User: What is the target, and where does the binder sit?

Expert: The target is limonene-1,2-epoxide hydrolase from Nocardia seriolae, possibly a single domain of it. The site spans strands bearing Trp46, Ile64 and Glu78, helices bearing Tyr14, Phe22 and Phe90, and nearby loops.

User: Here is the target: MSTTPETRTVIENYIRAMLARFDTTAPITQEVHGVLADGDRAVAEWTTRATTAAGEEYVNDVVITFRVTGGRIAEAREHFDTAYAARLLFNAG

And the starting nanobody, numbered sequentially along its chain: QVQLQESGGGLVQAGGSLRLSCAASGYPFSPALMGWYRQAPGKEREFVAAIAYDGDTYYADSVKGRFTISRDNAKNTVYLQMNSLKPEDTAVYYCAALSPLLPNPLYWGQGTQVTVSS

A model of the two together, with the target as the first chain:
Amino acid sequence: MSTTPETRTVIENYIRAMLARFDTTAPITQEVHGVLADGDRAVAEWTTRATTAAGEEYVNDVVITFRVTGGRIAEAREHFDTAYAARLLFNAG
Amino acid sequence: QVQLQESGGGLVQAGGSLRLSCAASGYPFSPALMGWYRQAPGKEREFVAAIAYDGDTYYADSVKGRFTISRDNAKNTVYLQMNSLKPEDTAVYYCAALSPLLPNPLYWGQGTQVTVSS
């Protein structure tokens, strides 16, 4: 079972690596609000902002829950407004 | 590192059925929104269907009633059951996933060809 400091480090490193891969080529911002960790569980919260191909503003608040085992993310689940995302990004309406 | 692998395409007569599958790998989790687009020769890629992690589904008007999207979250796999196929459904079908951990563009597979003969 991962300790709270180990869990926090794993998630913070993951987020830093993710942001480094994607933020240099698109008008997308990820404003990280924080990471909470307790034992082998963590929660990250941020806001994604982007401009759609149609020129509309996309703003979505995101919560991701994690479980860390053996220095690795074992589970993660993304929580955000999927109906809104489907409408603006998939043009499903 | 993240990969979407489509399968199940092929040649089928009009009125027939096919089932497409798309497995996601390289993610530590199931994407909250997964779906399918298609592109016919000489046309722009168009939305077909999407499904949220909680099971909510979305369809283009042209496929409603004929296509059914589903997912198996334990396998990170999405399916597209295509019934009553028409020659106009002929296209390359692309699996797509939307994750807030990726930039604005949807992450895409390589595509699988569906050809519907009259």
């Amino acid at each position: 079972m991962s300790t709270t400091p180990e869990t926090r480090t794993v998630i913070e490193n993951y987020i830093r690596a993710m942001l480094a891969r994607f933020d240099t080529t698109a008008p997308i911002t990820q404003e990280v609000h924080g990471v909470l960790a307790d034992g082998d569980r963590a929660v990250a919260e941020w806001t994604t902002r982007a401009t759609t191909a149609a020129g509309e503003e996309y703003v979505n608040d995101v919560v991701i829950t994690f479980r860390v085992t053996g220095g690795r993310i074992a589970e993660a689940r993304e929580h955000f407004d999927t109906a809104y995302a489907a409408r603006l990004l998939f043009n499903a309406g | 590192q993240v990969q979407l692998q489509e399968s199940g395409g092929g040649l089928v007569q009009a009125g027939g059925s096919l089932r497409l599958s798309c497995a996601a790998s390289g993610y530590p989790f199931s994407p909250a929104l997964m779906g399918w687009y298609r592109q016919a020769p000489g046309k722009e890629r168009e939305f077909v269907a999407a499904i949220a992690y909680d099971g909510d589904t979305y369809y283009a008007d042209s496929v409603k009633g004929r296509f059914t999207i589903s997912r198996d979250n334990a396998k990170n796999t999405v399916y597209l059951q295509m019934n009553s196929l028409k020659p106009e459904d002929t296209a390359v079908y692309y699996c797509a996933a939307l994750s807030p951990l990726l930039p604005n563009p949807l992450y895409w597979g390589q595509g699988t060809q569906v050809t519907v003969s009259s």

Expert: All structures and effects here are predictions from a structural model, plausible but untested. Each step is compared with the baseline, the best design so far.

User: What does Leu98Arg/Leu101Tyr do in the binder's CDR3?

Expert: It underperforms in silico. Leu98 rests against target Leu89 and Phe90, and Leu101 against target Tyr14, Trp46 and Ile64. Charge or bulk may suit these greasy surfaces poorly, but the variant has no reliable pose to check.

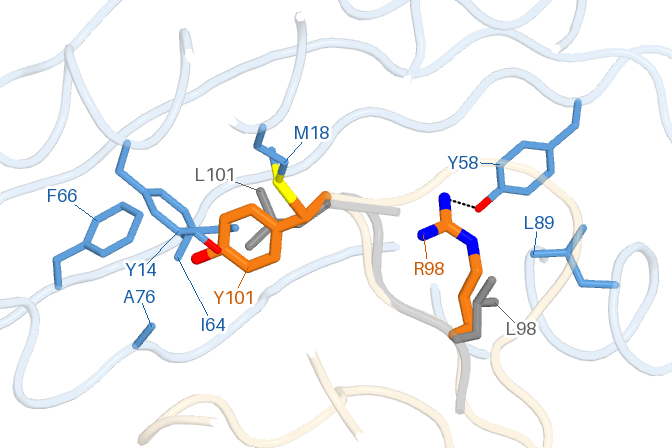
Leu98Arg/Leu101Tyr near target Tyr14, Ile64 and Leu89, with old side chains gray, new ones orange and target residues blue. Here and below, any dashes link polar atoms that lie close in one sampled model; the text goes by what most predictions agree on, which may be fewer bonds.

User: And Leu33Asn/Asn104Val?

Expert: This underperforms badly in silico, and its placement is uncertain. CDR1's Leu33 covers target Ala85, Ala86 and Phe90, while CDR3's Asn104 has no consistent contact. A polar amide on that nonpolar patch is a plausible cause, though untested alone.

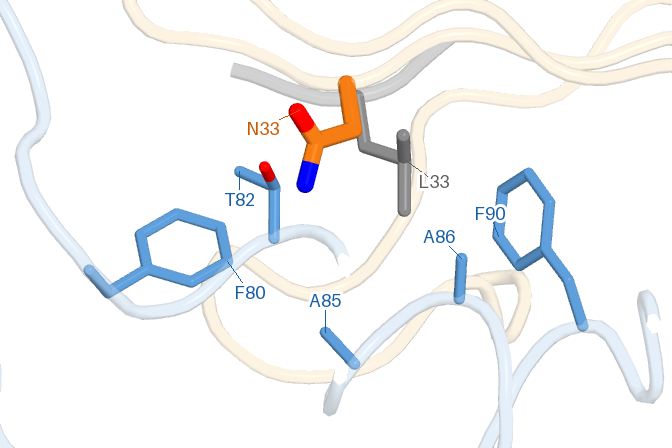
Leu33Asn laid onto the baseline pose, near target Ala85, Ala86 and Phe90.

User: How about Ser30Tyr/Leu98Tyr/Pro100Leu?

Expert: It ties with the baseline in silico. Tyr98 keeps leucine's partners, adds target Phe80 and hydrogen-bonds to target Tyr58. Leu100 gains target Trp46 but loses Phe80, and its backbone bond moves from Gln30 to Glu78. Binder position 30 only grazes Glu78 either way. Gains and losses may cancel.

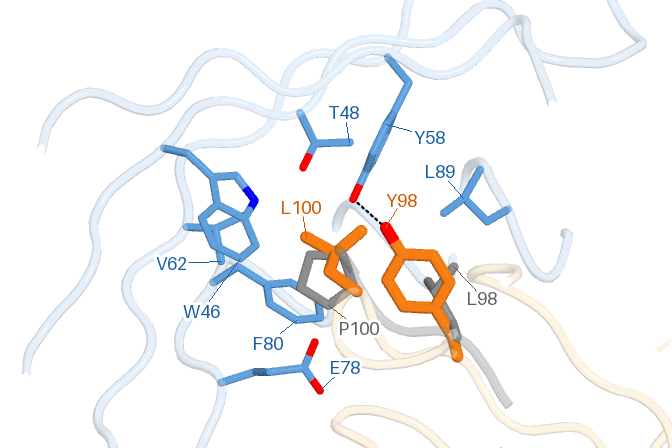
Leu98Tyr/Pro100Leu among target Trp46, Tyr58, Glu78 and Phe80.

User: What about Tyr53Phe/Tyr58Phe/Asn104Gly?

Expert: The result is level in silico. In CDR2, Phe53 still meets target Arg77 and Phe58 still meets target Ala83 and Ala86, suggesting that the hydroxyls are dispensable. Gly104 merely brushes target Leu89.

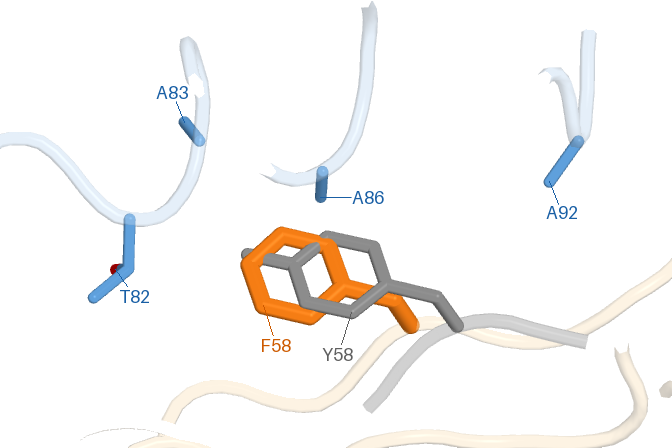
Tyr58Phe beside target Thr82, Ala83, Ala86 and Ala92.

User: What does Leu101Ala do alone?

Expert: It makes little difference in silico. The pose shifts, and Ala101 trades leucine's contacts for target Phe22 and a backbone bond to target Gln30. New backbone bonds from CDR1 to target Ala76 may compensate.

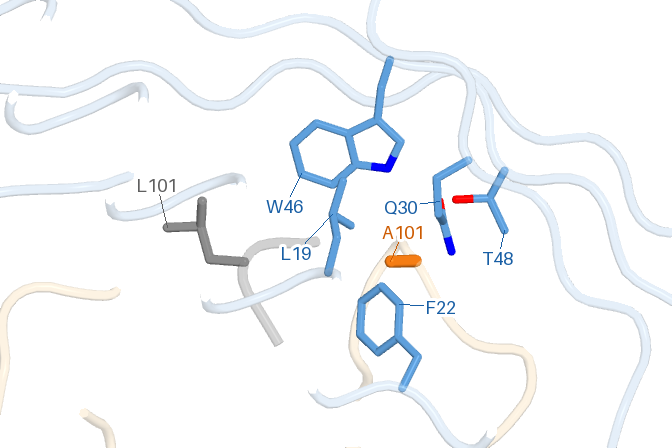
Leu101Ala near target Phe22, Gln30 and Trp46, with the old binder laid onto the new pose.

User: And Ser99Tyr/Leu106Met?

Expert: The pair underperforms in silico, with no dependable pose. In the baseline, Ser99 hydrogen-bonds to target Glu78 and Leu106 lies against target Phe90. A bulky ring or a more flexible chain could disturb these contacts.

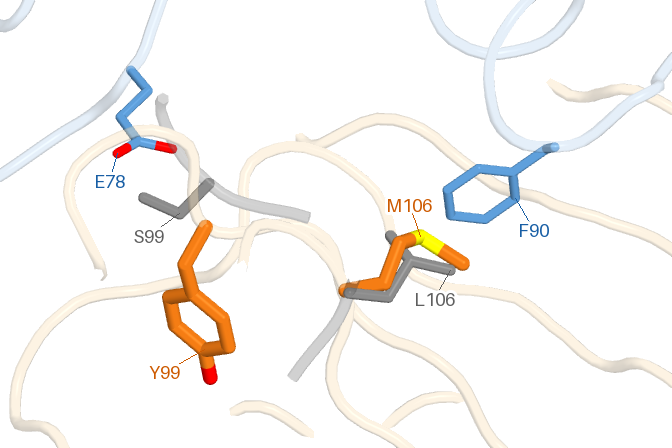
Ser99Tyr/Leu106Met near target Glu78 and Phe90.

User: How does Ser30Asn/Pro100Tyr fare?

Expert: It underperforms in silico and cannot be placed confidently. Ser30 hardly engages the target, whereas Pro100 nestles against target Val62, Glu78 and Phe80. Tyrosine may be too large there, although Asn30 could also contribute.

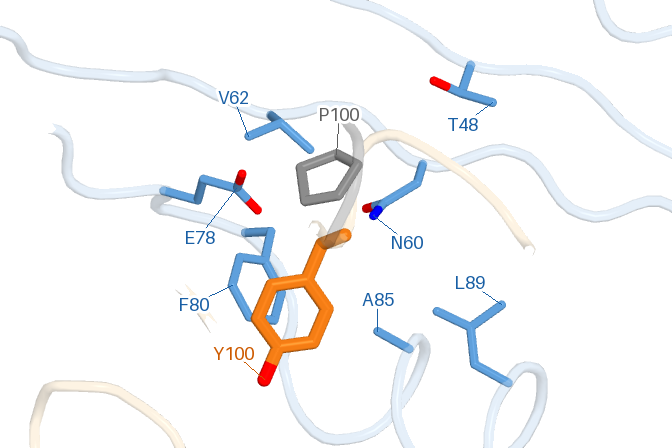
Pro100Tyr near target Val62, Glu78 and Phe80.

User: What about Gly35Leu/Ala52Val/Ser99Gly?

Expert: In silico, the trio underperforms. CDR1's Leu35 now presses on target Phe90, but framework Tyr37 loses both its packing and its hydrogen bond there, perhaps through crowding. Val52 keeps alanine's contact with target Thr82, and Gly99 gives up the bond to target Glu78. No single cause is isolated.

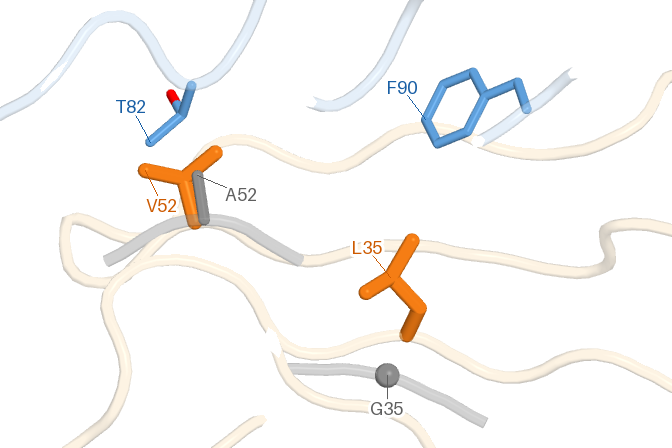
Gly35Leu/Ala52Val beside target Phe90 and Thr82.

User: And Leu101Phe?

Expert: It matches the baseline in silico. The ring keeps target Tyr14 and Trp46, drops Ile64 and reaches Met18, Leu19 and Phe22. Binder Ser99 loses its bond to target Glu78, possibly offsetting the broader packing.

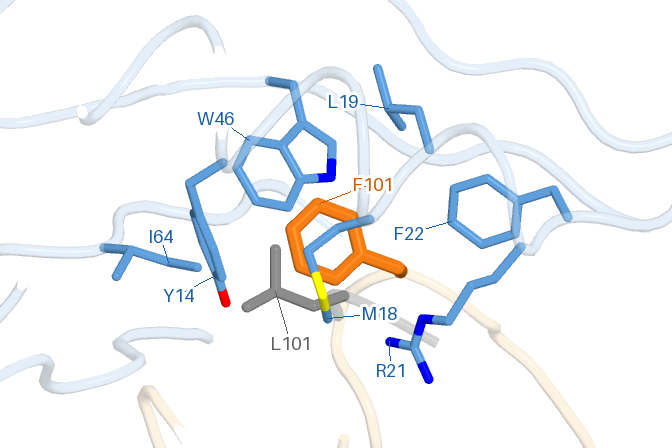
Leu101Phe among target Tyr14, Met18, Phe22 and Trp46.

User: What does Leu98Val/Pro100Arg/Leu101Asn do?

Expert: It underperforms by a wide margin in silico, leaving no trustworthy pose. The baseline's largely nonpolar contacts, including those with target Phe90, Val62 and Trp46, now depend on shorter, charged or polar side chains. That mismatch is a likely explanation.

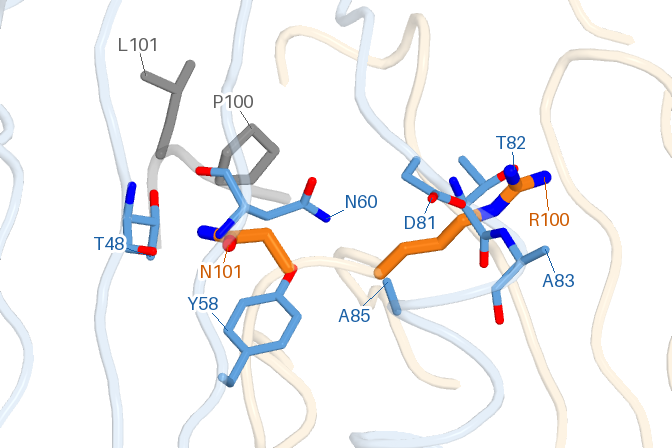
Pro100Arg/Leu101Asn laid onto the baseline pose, with target Thr48, Tyr58 and Asn60.

User: How about Leu101Glu?

Expert: The design holds even in silico. Glutamate hydrogen-bonds to target Tyr14 and lies along Met18 and Trp46, replacing some of leucine's packing. With alanine and phenylalanine also neutral, position 101 appears permissive.

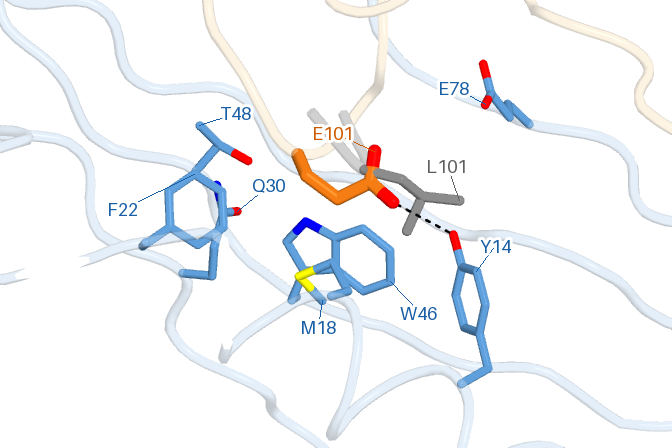
Leu101Glu beside target Tyr14, Met18 and Trp46.

User: And Pro31Ile/Tyr58Trp?

Expert: This outperforms the baseline in silico, and both mutations carry forward. Trp58 retains target Ala83 and Ala86 and extends to Thr82 and Ala92, while CDR1's Ile31, like proline, only skims target Glu78. The larger ring plausibly covers these small residues better, but the mutations are not separated.

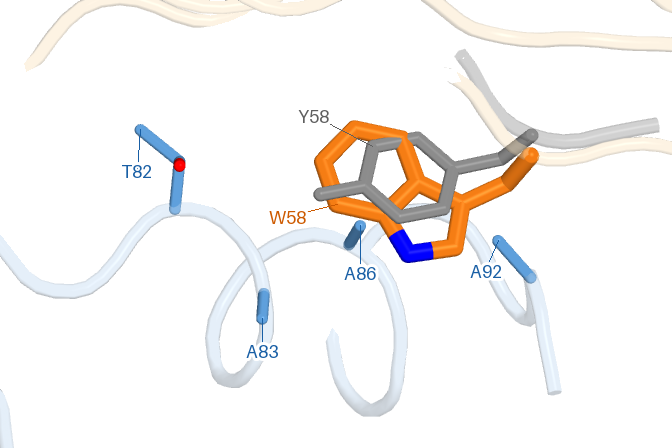
Tyr58Trp against target Thr82, Ala83, Ala86 and Ala92.

User: What does Ala52Gly do?

Expert: It underperforms the new baseline in silico. Removing this CDR2 methyl ends steady contact with target Thr82. The pose shifts, and binder Ala32 loses its backbone bond and packing with target Glu78. Despite new CDR3 backbone bonds, the methyl seems to matter for seating the binder.

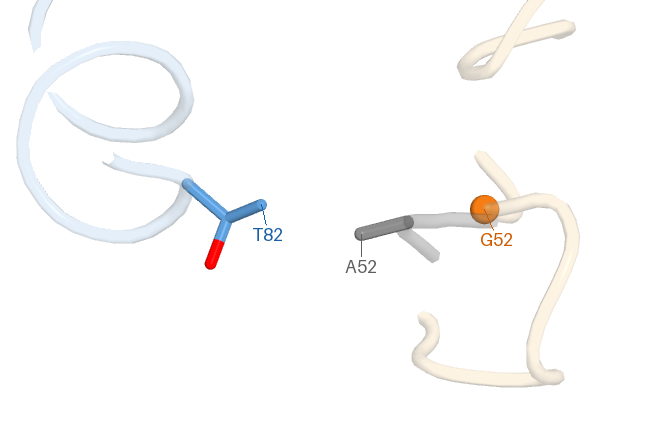
Ala52Gly beside target Thr82.

User: What about Pro100Gly/Leu101Ile/Leu102Pro?

Expert: Together they underperform in silico. Gly100 makes backbone bonds to target Trp46 and Glu78 but loses proline's packing, and Ile101 retains only target Ile64. Pro102, replacing a nearly free leucine, gains target Met18, Phe22, Gln30 and Trp46. That apparently cannot offset the losses, which again include binder Ala32's bond to Glu78.

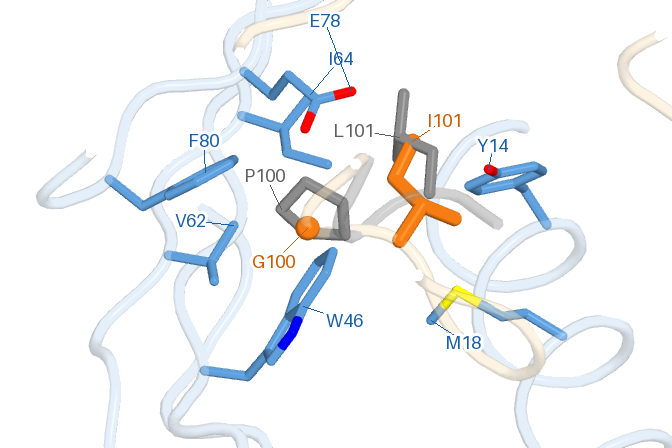
Pro100Gly/Leu101Ile near target Trp46, Val62, Ile64 and Glu78.

User: And Leu102His?

Expert: Histidine outperforms leucine in silico and joins the baseline. Leucine only brushes target Phe22, and histidine only brushes Arg21 and Phe22, so direct contacts explain little. Binder Pro100 regains its backbone bond to target Gln30, which may reflect a better-placed loop.

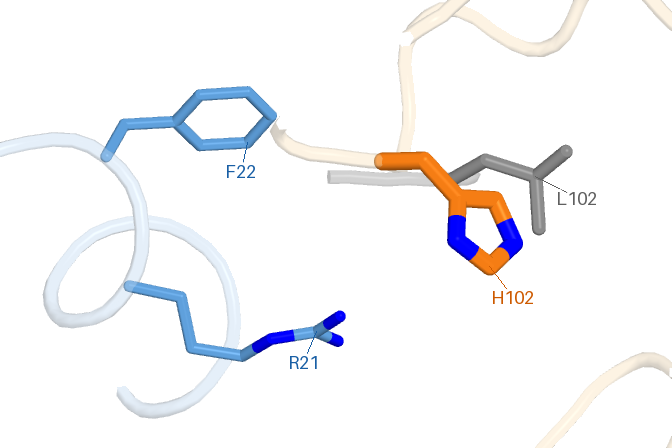
Leu102His near target Arg21 and Phe22.

User: How does Pro103Leu fare?

Expert: The mutation underperforms in silico. Position 103 trades target Phe22 for Ile28, and binder Ala32 stops packing against target Glu78. Proline's rigidity may help shape CDR3.

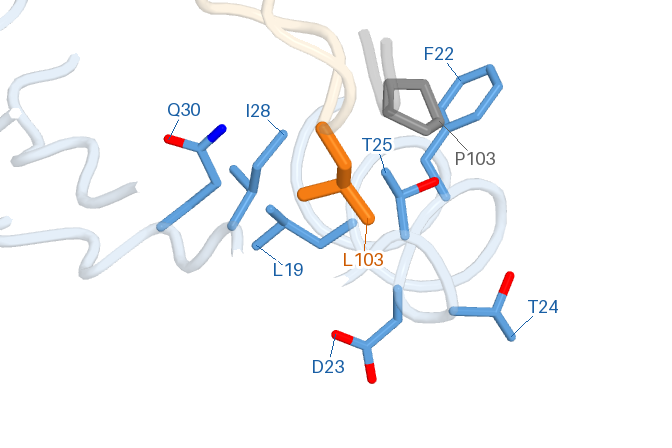
Pro103Leu near target Phe22 and Ile28.

User: What about Pro28Tyr/Phe29Leu/Pro105Leu?

Expert: The combination outperforms the baseline in silico and is kept. In CDR1, Tyr28 turns a glancing contact into packing on target Ile73, Glu75 and Ala76, hydrogen-bonds to Tyr14 and pairs backbones with Ala76. Leu29 keeps target Ala76 and adds Glu78. In CDR3, Leu105 reaches beyond target Ile28 to Thr48 and Tyr58, though Pro103 loses target Phe22. Fuller coverage of the strands probably helps, but no mutation can be credited alone.

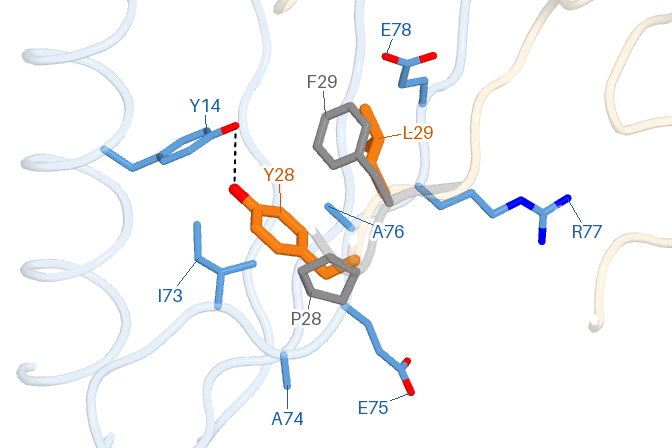
Pro28Tyr/Phe29Leu beside target Tyr14, Ile73, Glu75, Ala76 and Glu78.

User: Which design is best overall?

Expert: The one carrying Pro28Tyr/Phe29Leu/Pro31Ile/Tyr58Trp/Leu102His/Pro105Leu. It far outperforms the start in silico, with a moderately confident predicted interface.

Its sequence is: QVQLQESGGGLVQAGGSLRLSCAASGYYLSIALMGWYRQAPGKEREFVAAIAYDGDTWYADSVKGRFTISRDNAKNTVYLQMNSLKPEDTAVYYCAALSPLHPNLLYWGQGTQVTVSS

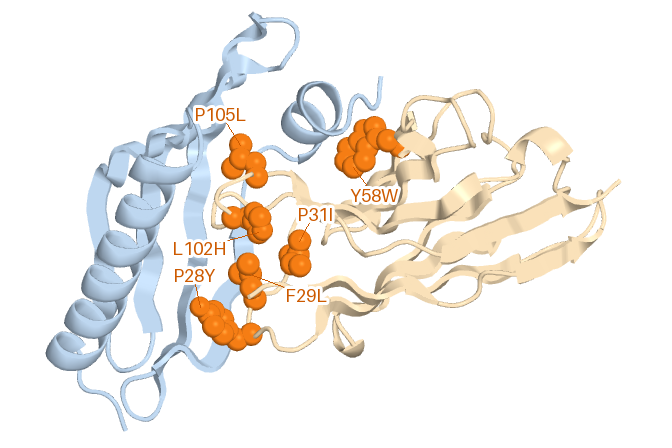
The final complex, with the target pale blue, the binder pale orange and side chains that differ from the start as orange spheres.

User: What does this target want from a binder?

Expert: The predictions favor nonpolar cover around target Phe90, supplied by binder Leu33, Tyr37, Phe47, Leu98 and Leu106. Next to that, they favor a broad aromatic at binder position 58 and alanine's methyl at 52.

Along the target strand from Ile73 to Glu78, they favor CDR1 backbone hydrogen bonds, an aromatic hydrogen-bonder at 28 and leucine at 29, with Ser99 bonding to target Glu78. In CDR3, they favor prolines at 100 and 103, histidine at 102 and leucine at 105, while 101 tolerates varied chemistry. The preferences at 28, 29, 58 and 105 rest on combined mutations.

The clearest things to avoid are glycine at 52 and leucine at 103. More tentatively, the predictions disfavor a polar residue at 33, arginine at 98 or 100, tyrosine at 99 or 100, and added bulk at 35.